# Editing a minibinder against a polymerase beta nucleotidyltransferase domain

The target was a polymerase beta nucleotidyltransferase domain-containing protein from Chloroflexota.

Target sequence: MPTIAPEALAHYRATARRHAKEREQALVAYRERAWAVAKAATTLLKATYGVERVVLFGSLARNESCFPHSDVDLVAWGLPEHLHYRVVAQLLDLDTSIAIDLLRGEELSERLQRRIAAEGVEL

Starting binder sequence: SVQEEYFKLAEEFIVEVRNLIEKFRKDPTEAARIKLERMIKLFRLLLKKVKDKKLRKEGIDVIEEAEKVLRALKAQ

Structure prediction before any mutation:
Amino acid sequence: MPTIAPEALAHYRATARRHAKEREQALVAYRERAWAVAKAATTLLKATYGVERVVLFGSLARNESCFPHSDVDLVAWGLPEHLHYRVVAQLLDLDTSIAIDLLRGEELSERLQRRIAAEGVEL
Amino acid sequence: SVQEEYFKLAEEFIVEVRNLIEKFRKDPTEAARIKLERMIKLFRLLLKKVKDKKLRKEGIDVIEEAEKVLRALKAQ
């Protein structure tokens, strides 16, 4: 039997369940914002910079829990190297709460190519 | 050329980082801090592509000023 009064234990458990629910709801809200940012970035990349293909990868693509400060991981094909810095600077304005990591597909390592092939989501 | 494009972009980054420094000094919000931090991180990478030594030094000096302000104004 617990050494704690039954009413106190029940209250602690109810509080713990409420905090877990709140935490899960915050993660869902973050994921929704991260997806919106990924789609807005893709629209900008394709419409303004003539990017041919954008793939999302990483925790957001795997549909796993996103921890705070998880990046939105994107790879783009058809973006000239010299425009990369201008694009990333422009992407910083989409949502200050969401970090974007943008790679050029032409520079991917073999490891990243395999990872993206396994888990990537075309945008 | 690509070097001329990096040079021009670095000049633009210097102006933008100075603007972000002043915005952060005037109103040190968490959003302003995050923007300045991300911008100087990106600017360091860009400066590695810039071969003009005078412009590189100017860019580094601006980044160092930003870092001093970020350290000095931690309340948000």
């Amino acid at each position: 039997m617990p050494t704690i009064a039954p009413e106190a234990l029940a209250h602690y458990r109810a509080t713990a369940r409420r905090h877990a629910k709140e935490r899960e709801q915050a993660l869902v809200a973050y994921r929704e914002r991260a997806w919106a940012v990924a789609k807005a970035a893709t629209t900008l990349l394709k419409a303004t910079y003539g990017v041919e293909r954008v793939v999302l990868f990483g925790s957001l693509a795997r549909n796993e829990s996103c921890f705070p400060h998880s990046d939105v991981d994107l790879v783009a094909w058809g973006l000239p190297e010299h425009l990369h810095y201008r694009v990333v600077a422009q992407l910083l304005d989409l949502d200050t709460s969401i970090a974007i990591d943008l790679l050029r597909g032409e520079e991917l390592s073999e490891r990243l190519q395999r990872r993206i092939a396994a888990e990537g989501v075309e945008l | 050329s690509v070097q001329e494009e990096y040079f021009k972009l670095a000049e633009e980054f210097i102006v933008e980082v100075r603007n972000l420094i002043e915005k952060f000094r005037k109103d040190p919000t968490e959003a302003a801090r995050i923007k300045l931090e991300r911008m100087i991180k990106l600017f360091r990478l860009l400066l590695k592509k810039v071969k003009d030594k005078k412009l590189r030094k100017e860019g580094i000096d601006v980044i160092e000023e930003a870092e001093k302000v970020l350290r000095a104004l931690k309340a948000q």

All structures were computer models, and the effects on binding were predicted from those models rather than measured.

## The helical face around target Y85 and L92

Trial 1 made the edit L42R in the binder's second helix, where leucine lay against target Y85, V88 and A89. The variant ranked far worse than the starting design. It had no reliable placement on the target, probably because a long, charged side chain was a poor fit for this nonpolar patch.

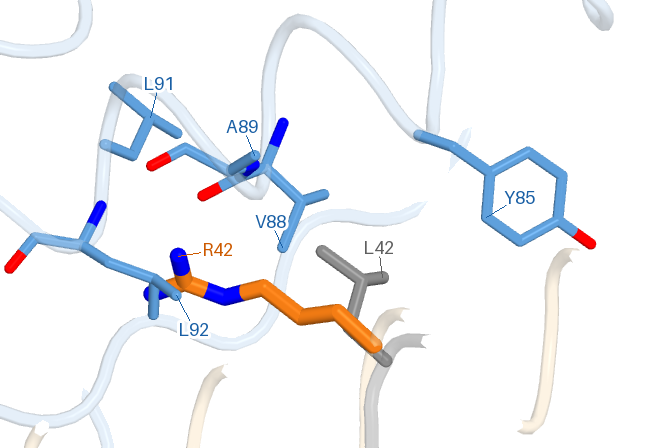
L42R overlaid on the earlier design's pose, with the old side chain gray, the new one orange, and target residues including Y85, V88 and A89 blue. In every panel, a dashed line is a polar contact in that particular model; the text goes by what most predictions agree on, which may be fewer bonds.

Trial 2, L9I/L42A, paired an edit at that site with one in the first helix, where binder L9 touched target Y85 and R86. The modelled interface deteriorated. I9 kept only R86, and A42 just grazed Y85 and V88; binder L45 met Y85 while Y6 and K49 lost it. Looser packing around the target's ring was a plausible cause, though neither edit was tested alone.

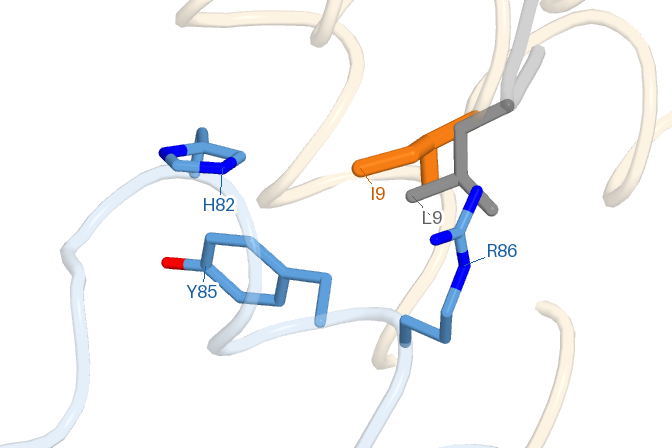
L9I beside target H82, Y85 and R86.

In trial 3, R38L replaced a second-helix arginine that touched target L92 and A99 and hydrogen-bonded to the backbone of T96, in a target loop. The edit was predicted to impair binding. No dependable pose emerged, but leucine's side chain cannot donate a hydrogen bond, so the link to the loop may have mattered.

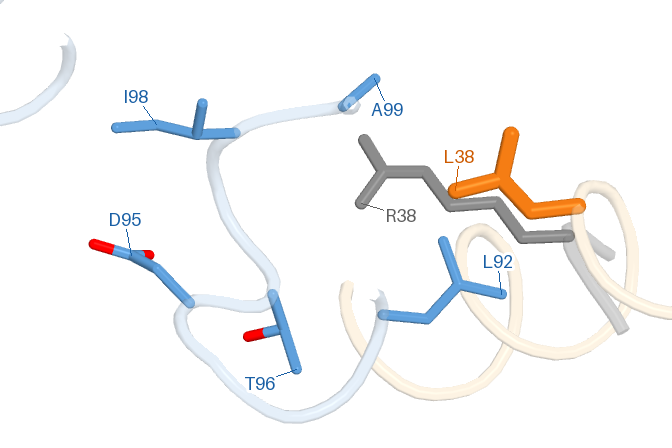
R38L with target L92, T96 and A99.

Trial 4 introduced K35R one turn earlier on that helix, where lysine rested on target L92 and formed a salt bridge with D93. The variant ranked better and became the best design so far. Arginine kept both contacts, while binder M39 lost touch with target A89. The broader charged group may have met the aspartate more favorably, although the contacts alone did not explain the gain.

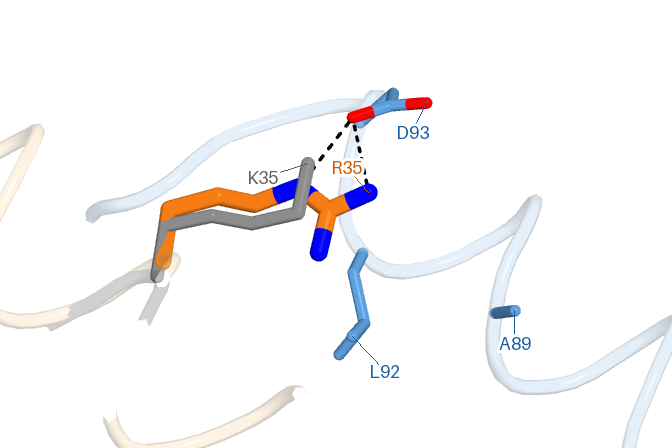
K35R near target A89, L92 and D93.

## The polar edges: target E81, R86 and the T96 loop

Trial 5 applied Y6R/K49S to the design now carrying R35. Binder Y6, in the first helix, had touched target H82 and Y85, while K49, in the second, had touched Y85 and paired with E81. The modelled interface deteriorated sharply. R6 retained only Y85, and S49 made no lasting contact; binder L45 gained Y85 and M39 lost target L92. Removing an aromatic ring and a long side chain together probably left this end of the target helix poorly covered.

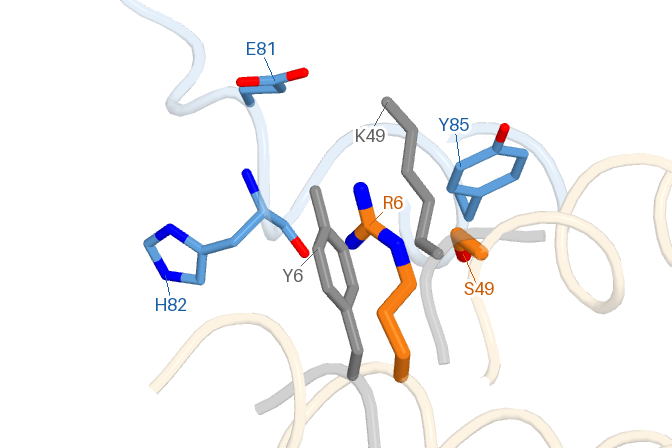
Y6R/K49S around target E81, H82 and Y85.

With R38M, trial 6 returned to the arginine that spanned target L92, A99 and the T96 backbone. The edit was expected to reduce affinity. Methionine preserved the packing on L92 and A99 but not the hydrogen bond, and binder M39 lost L92. New contacts from binder V2 to target H82 and from I34 to S97 apparently did not compensate.

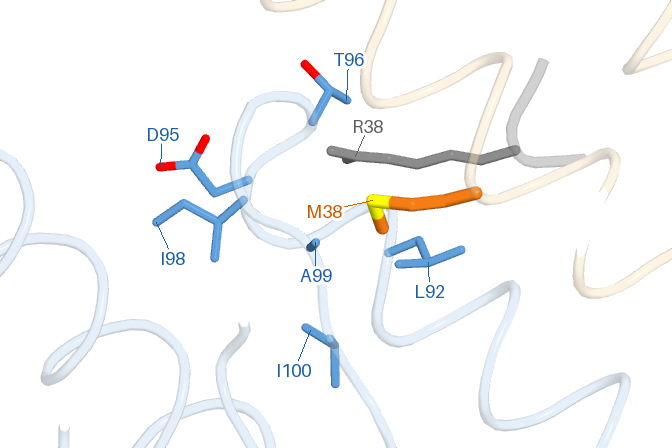
R38M among target L92, T96, I98 and A99.

Trial 7 tested K49L, replacing the lysine that paired with target E81 and leaned on Y85. The ranking was essentially unchanged, and the edit was not kept. L49 still touched Y85, as binder L45 now did, while Y6 no longer did. The lost salt bridge therefore seemed dispensable, at least when a nonpolar side chain maintained the packing.

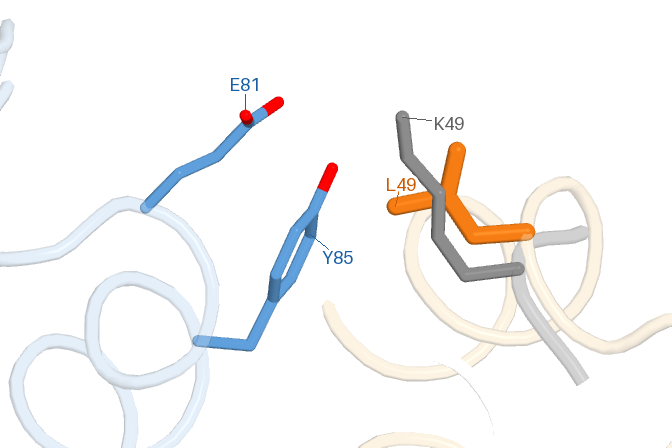
K49L next to target E81 and Y85.

In trial 8, E12L replaced a first-helix glutamate that formed a salt bridge with target R86. This was predicted to impair binding severely. The binder could not be placed with confidence, perhaps because leucine offered nothing to the arginine's positive charge. Set beside trial 7, the result suggested that salt bridges in one interface can differ greatly in value.

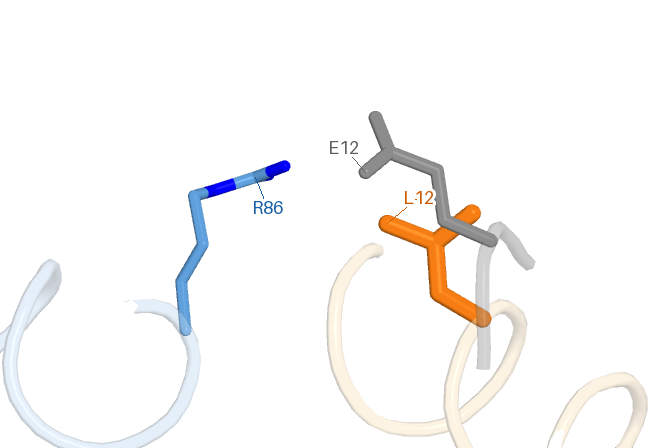
E12L and target R86.

Trial 9, R38N, put a short polar residue where arginine had reached target L92, A99 and the T96 backbone. It ranked worse than the best design so far. Asparagine touched L92 and A99 but made no hydrogen bond to T96. Binder V2, I34 and R35 picked up target H82, S97 and T96, respectively, while R35 and M39 both left L92. A hydrogen-bond donor alone seemed insufficient without arginine's reach or charge.

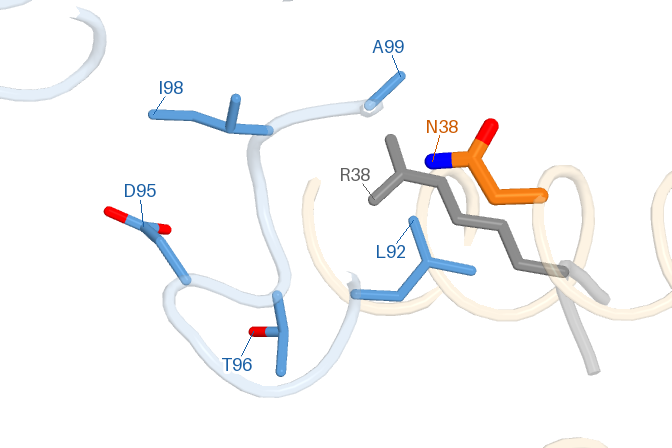
R38N alongside target L92, T96 and A99.

## The nonpolar center and the binder's outer surface

Trial 10 combined V2L/L42Y. Binder V2, near the start of the first helix, had only brushed target H82, whereas L42 sat against Y85, V88 and A89. The pair ranked far worse and gave no trustworthy pose. Tyrosine may have been too bulky for the central patch, although a contribution from V2L could not be excluded.

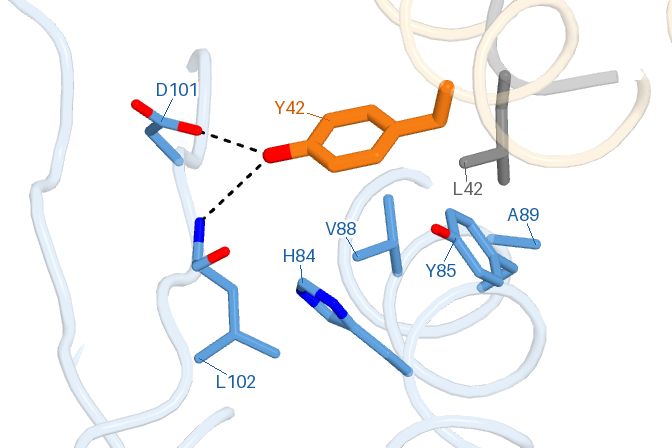
L42Y with nearby target residues, including Y85, V88 and A89.

Trial 11 made the single edit L42M, again at the leucine facing target Y85, V88 and A89. It was expected to reduce affinity greatly. No reliable bound arrangement was found, even though methionine is nonpolar and similar in size. The site appeared to favor leucine's compact, branched shape as well as its hydrophobicity.

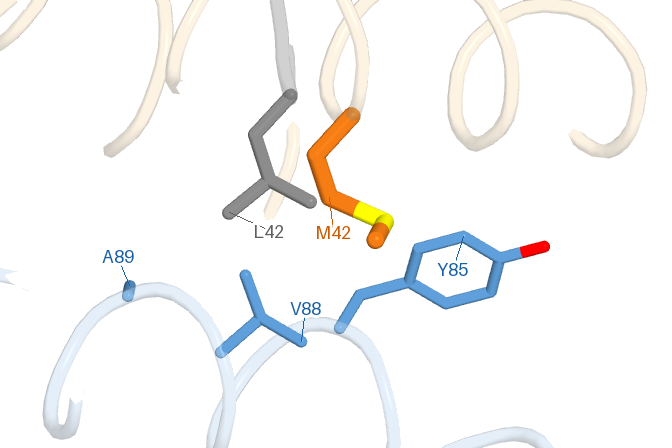
L42M beside target Y85, V88 and A89.

In trial 12, F13L/L46R altered both contacting helices: binder F13 had lain against target Y85 and A89, and L46 against Y85. The edits were predicted to impair binding heavily, and the binder's position became uncertain. Shrinking one nonpolar neighbor of Y85 while putting a charge on another probably disrupted the center, but their effects could not be separated.

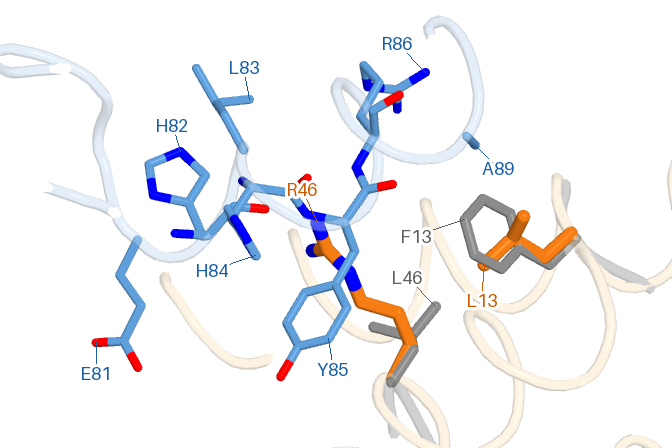
F13L/L46R superimposed on the earlier design's pose, with target residues including E81, Y85 and A89.

Trial 13 introduced K51E/K68R, in a binder loop and the third helix, respectively. Neither lysine had made a persistent contact with the target. The modelled interface improved, and both edits joined K35R in the best design so far. The new residues did not engage the target either, so the contacts offered no explanation. An effect on the binder's own fold or charge balance was possible, with no way to credit either edit alone.

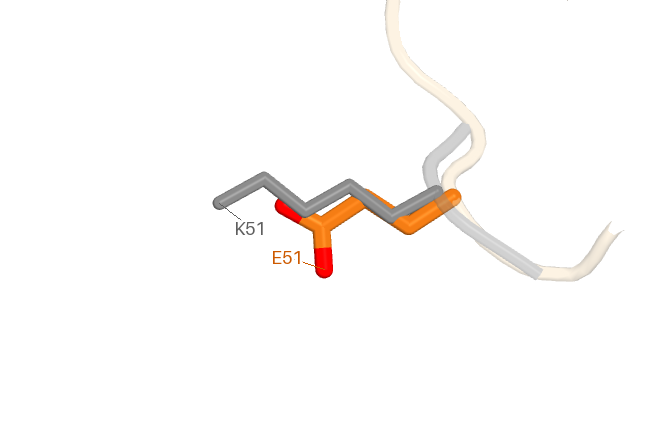
K51E, with no target residue close enough to be drawn.

Trial 14 added E5Y/L42R to this updated design. Binder E5, in the first helix, had contacted target H82 in the starting design, and L42 occupied the patch around V88 and A89. The variant ranked far worse, with no convincing placement on the target. Since L42R alone had behaved similarly in trial 1, the arginine was the likely cause, and little could be learned about E5Y.

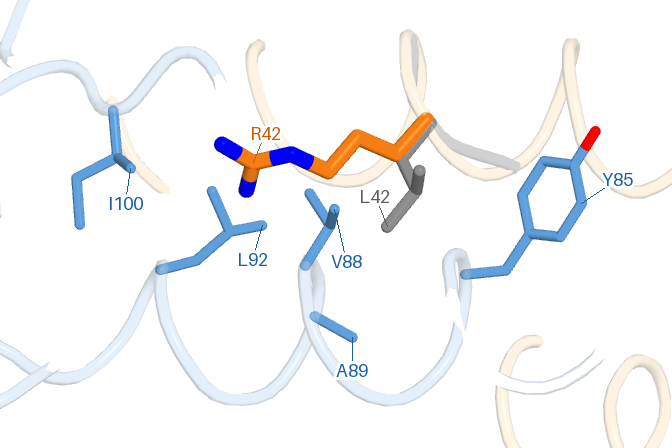
L42R laid over the earlier design's pose, near target Y85, V88, A89 and L92.

## From the T96 loop to target Y85 and R86

In trial 15, R38E/L46V changed the arginine bonded to the target's T96 backbone and a leucine resting on Y85. The combination was expected to reduce affinity substantially. No pose was secure enough to interpret. Glutamate cannot replace arginine as a hydrogen-bond donor and might have been repelled by nearby target D95, while the shorter valine might have fallen short of Y85.

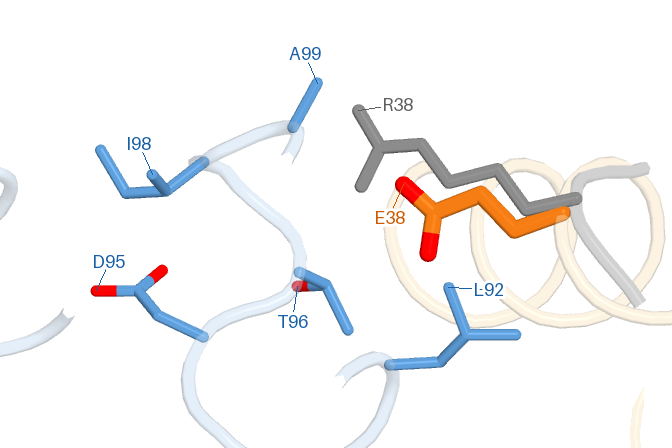
R38E placed on the earlier design's pose, with target L92, D95, T96 and A99.

Trial 16, L9F, enlarged the first-helix leucine that lay against target Y85 and R86. The modelled interface deteriorated. Phenylalanine kept both partners, but binder F13 lost its contact with target A89. The added ring may have crowded this neighbor one helical turn away.

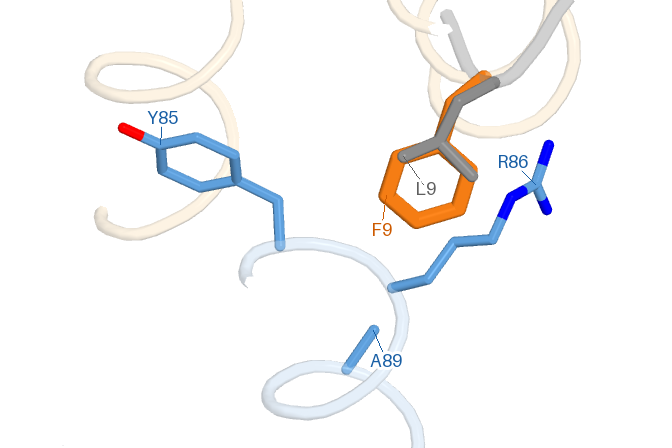
L9F near target Y85, R86 and A89.

Trial 17 made the edit M39K in the second helix, where methionine touched target L92. It was predicted to improve binding and was carried into the best design so far. K39 itself only skimmed target A89, but binder V2 gained H82, and E5 gained both L83 and a salt bridge with R86. Meanwhile, binder R35, R38 and L42 lost target L92, A99 and Y85, respectively. The benefit may have come from a shift toward first-helix contacts, or from added positive charge near target D93.

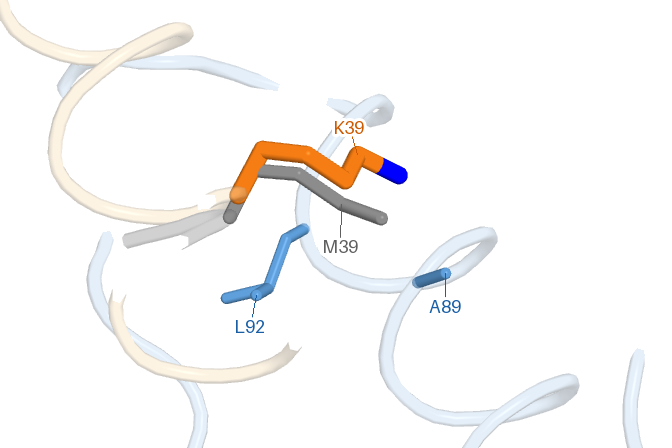
M39K with target A89 and L92.

Trial 18 repeated R38M with K39 in place; the arginine now touched target L92 and still bonded to the T96 backbone. The variant ranked worse. M38 contacted L92 and A99, and binder K39 gained a salt bridge with target D93 and a hydrogen bond to the A89 backbone. Even these additions apparently could not offset losing the arginine's hold on the loop.

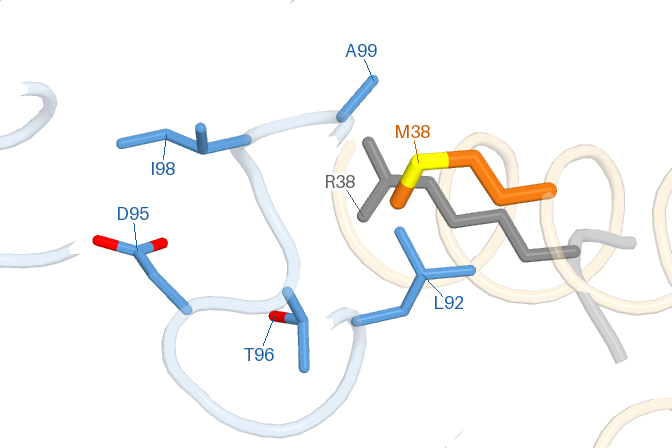
R38M beside target L92, T96 and A99.

In trial 19, L45Q replaced a second-helix leucine that made only glancing contact with target Y85. Predicted binding stayed about level, so the edit was not retained. Glutamine touched Y85 just as lightly, and binder L42 regained that ring. Position 45 seemed peripheral enough to accept a polar side chain.

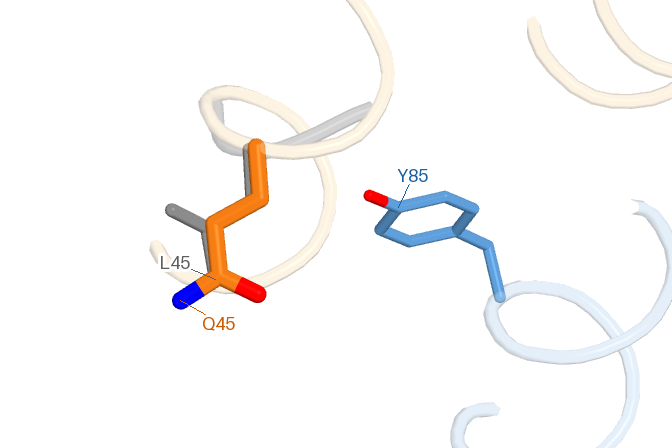
L45Q and target Y85.

## The interface as a whole

The best design overall came from trial 17 and carried K35R/M39K/K51E/K68R. It ranked far better than the starting design, and its interface was predicted with confidence.

Final binder sequence: SVQEEYFKLAEEFIVEVRNLIEKFRKDPTEAARIRLERKIKLFRLLLKKVEDKKLRKEGIDVIEEAERVLRALKAQ

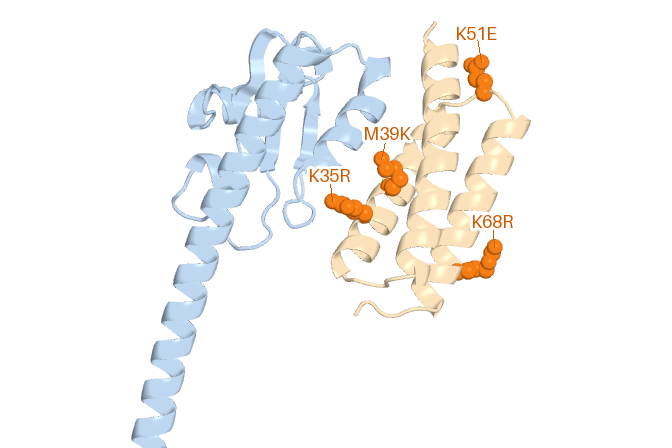
The whole final complex, with the target pale blue, the binder pale orange and the side chains that differ from the start shown as orange spheres.

The predictions favored a closely fitted nonpolar surface over target Y85, V88 and A89. Leucine suited binder position 42, where every variant with a smaller, larger, more flexible or charged residue ranked worse, although only methionine and arginine were tested alone. Leucine was also preferred to phenylalanine at position 9. Aromatic Y6 and F13 and nonpolar L46 completed this surface, but the case for keeping them rested on paired edits.

Around that center, the models favored glutamate at binder position 12, opposite target R86, and arginine at 38, long enough to hydrogen-bond to the T96 backbone. Arginine at 35 and lysine at 39 were preferred near the target's acidic D93 region, though neither formed a salt bridge with it in the final model. Binder E16 also lay near D93, a like-charge pairing that went untested. Positions 45 and 49 tolerated glutamine and leucine, respectively, and K51E/K68R helped for reasons the contacts did not reveal. Above all, the predictions argued against charging or reshaping the nonpolar center, removing the acidic partner of target R86, or trading binder R38 for a side chain that offered only packing.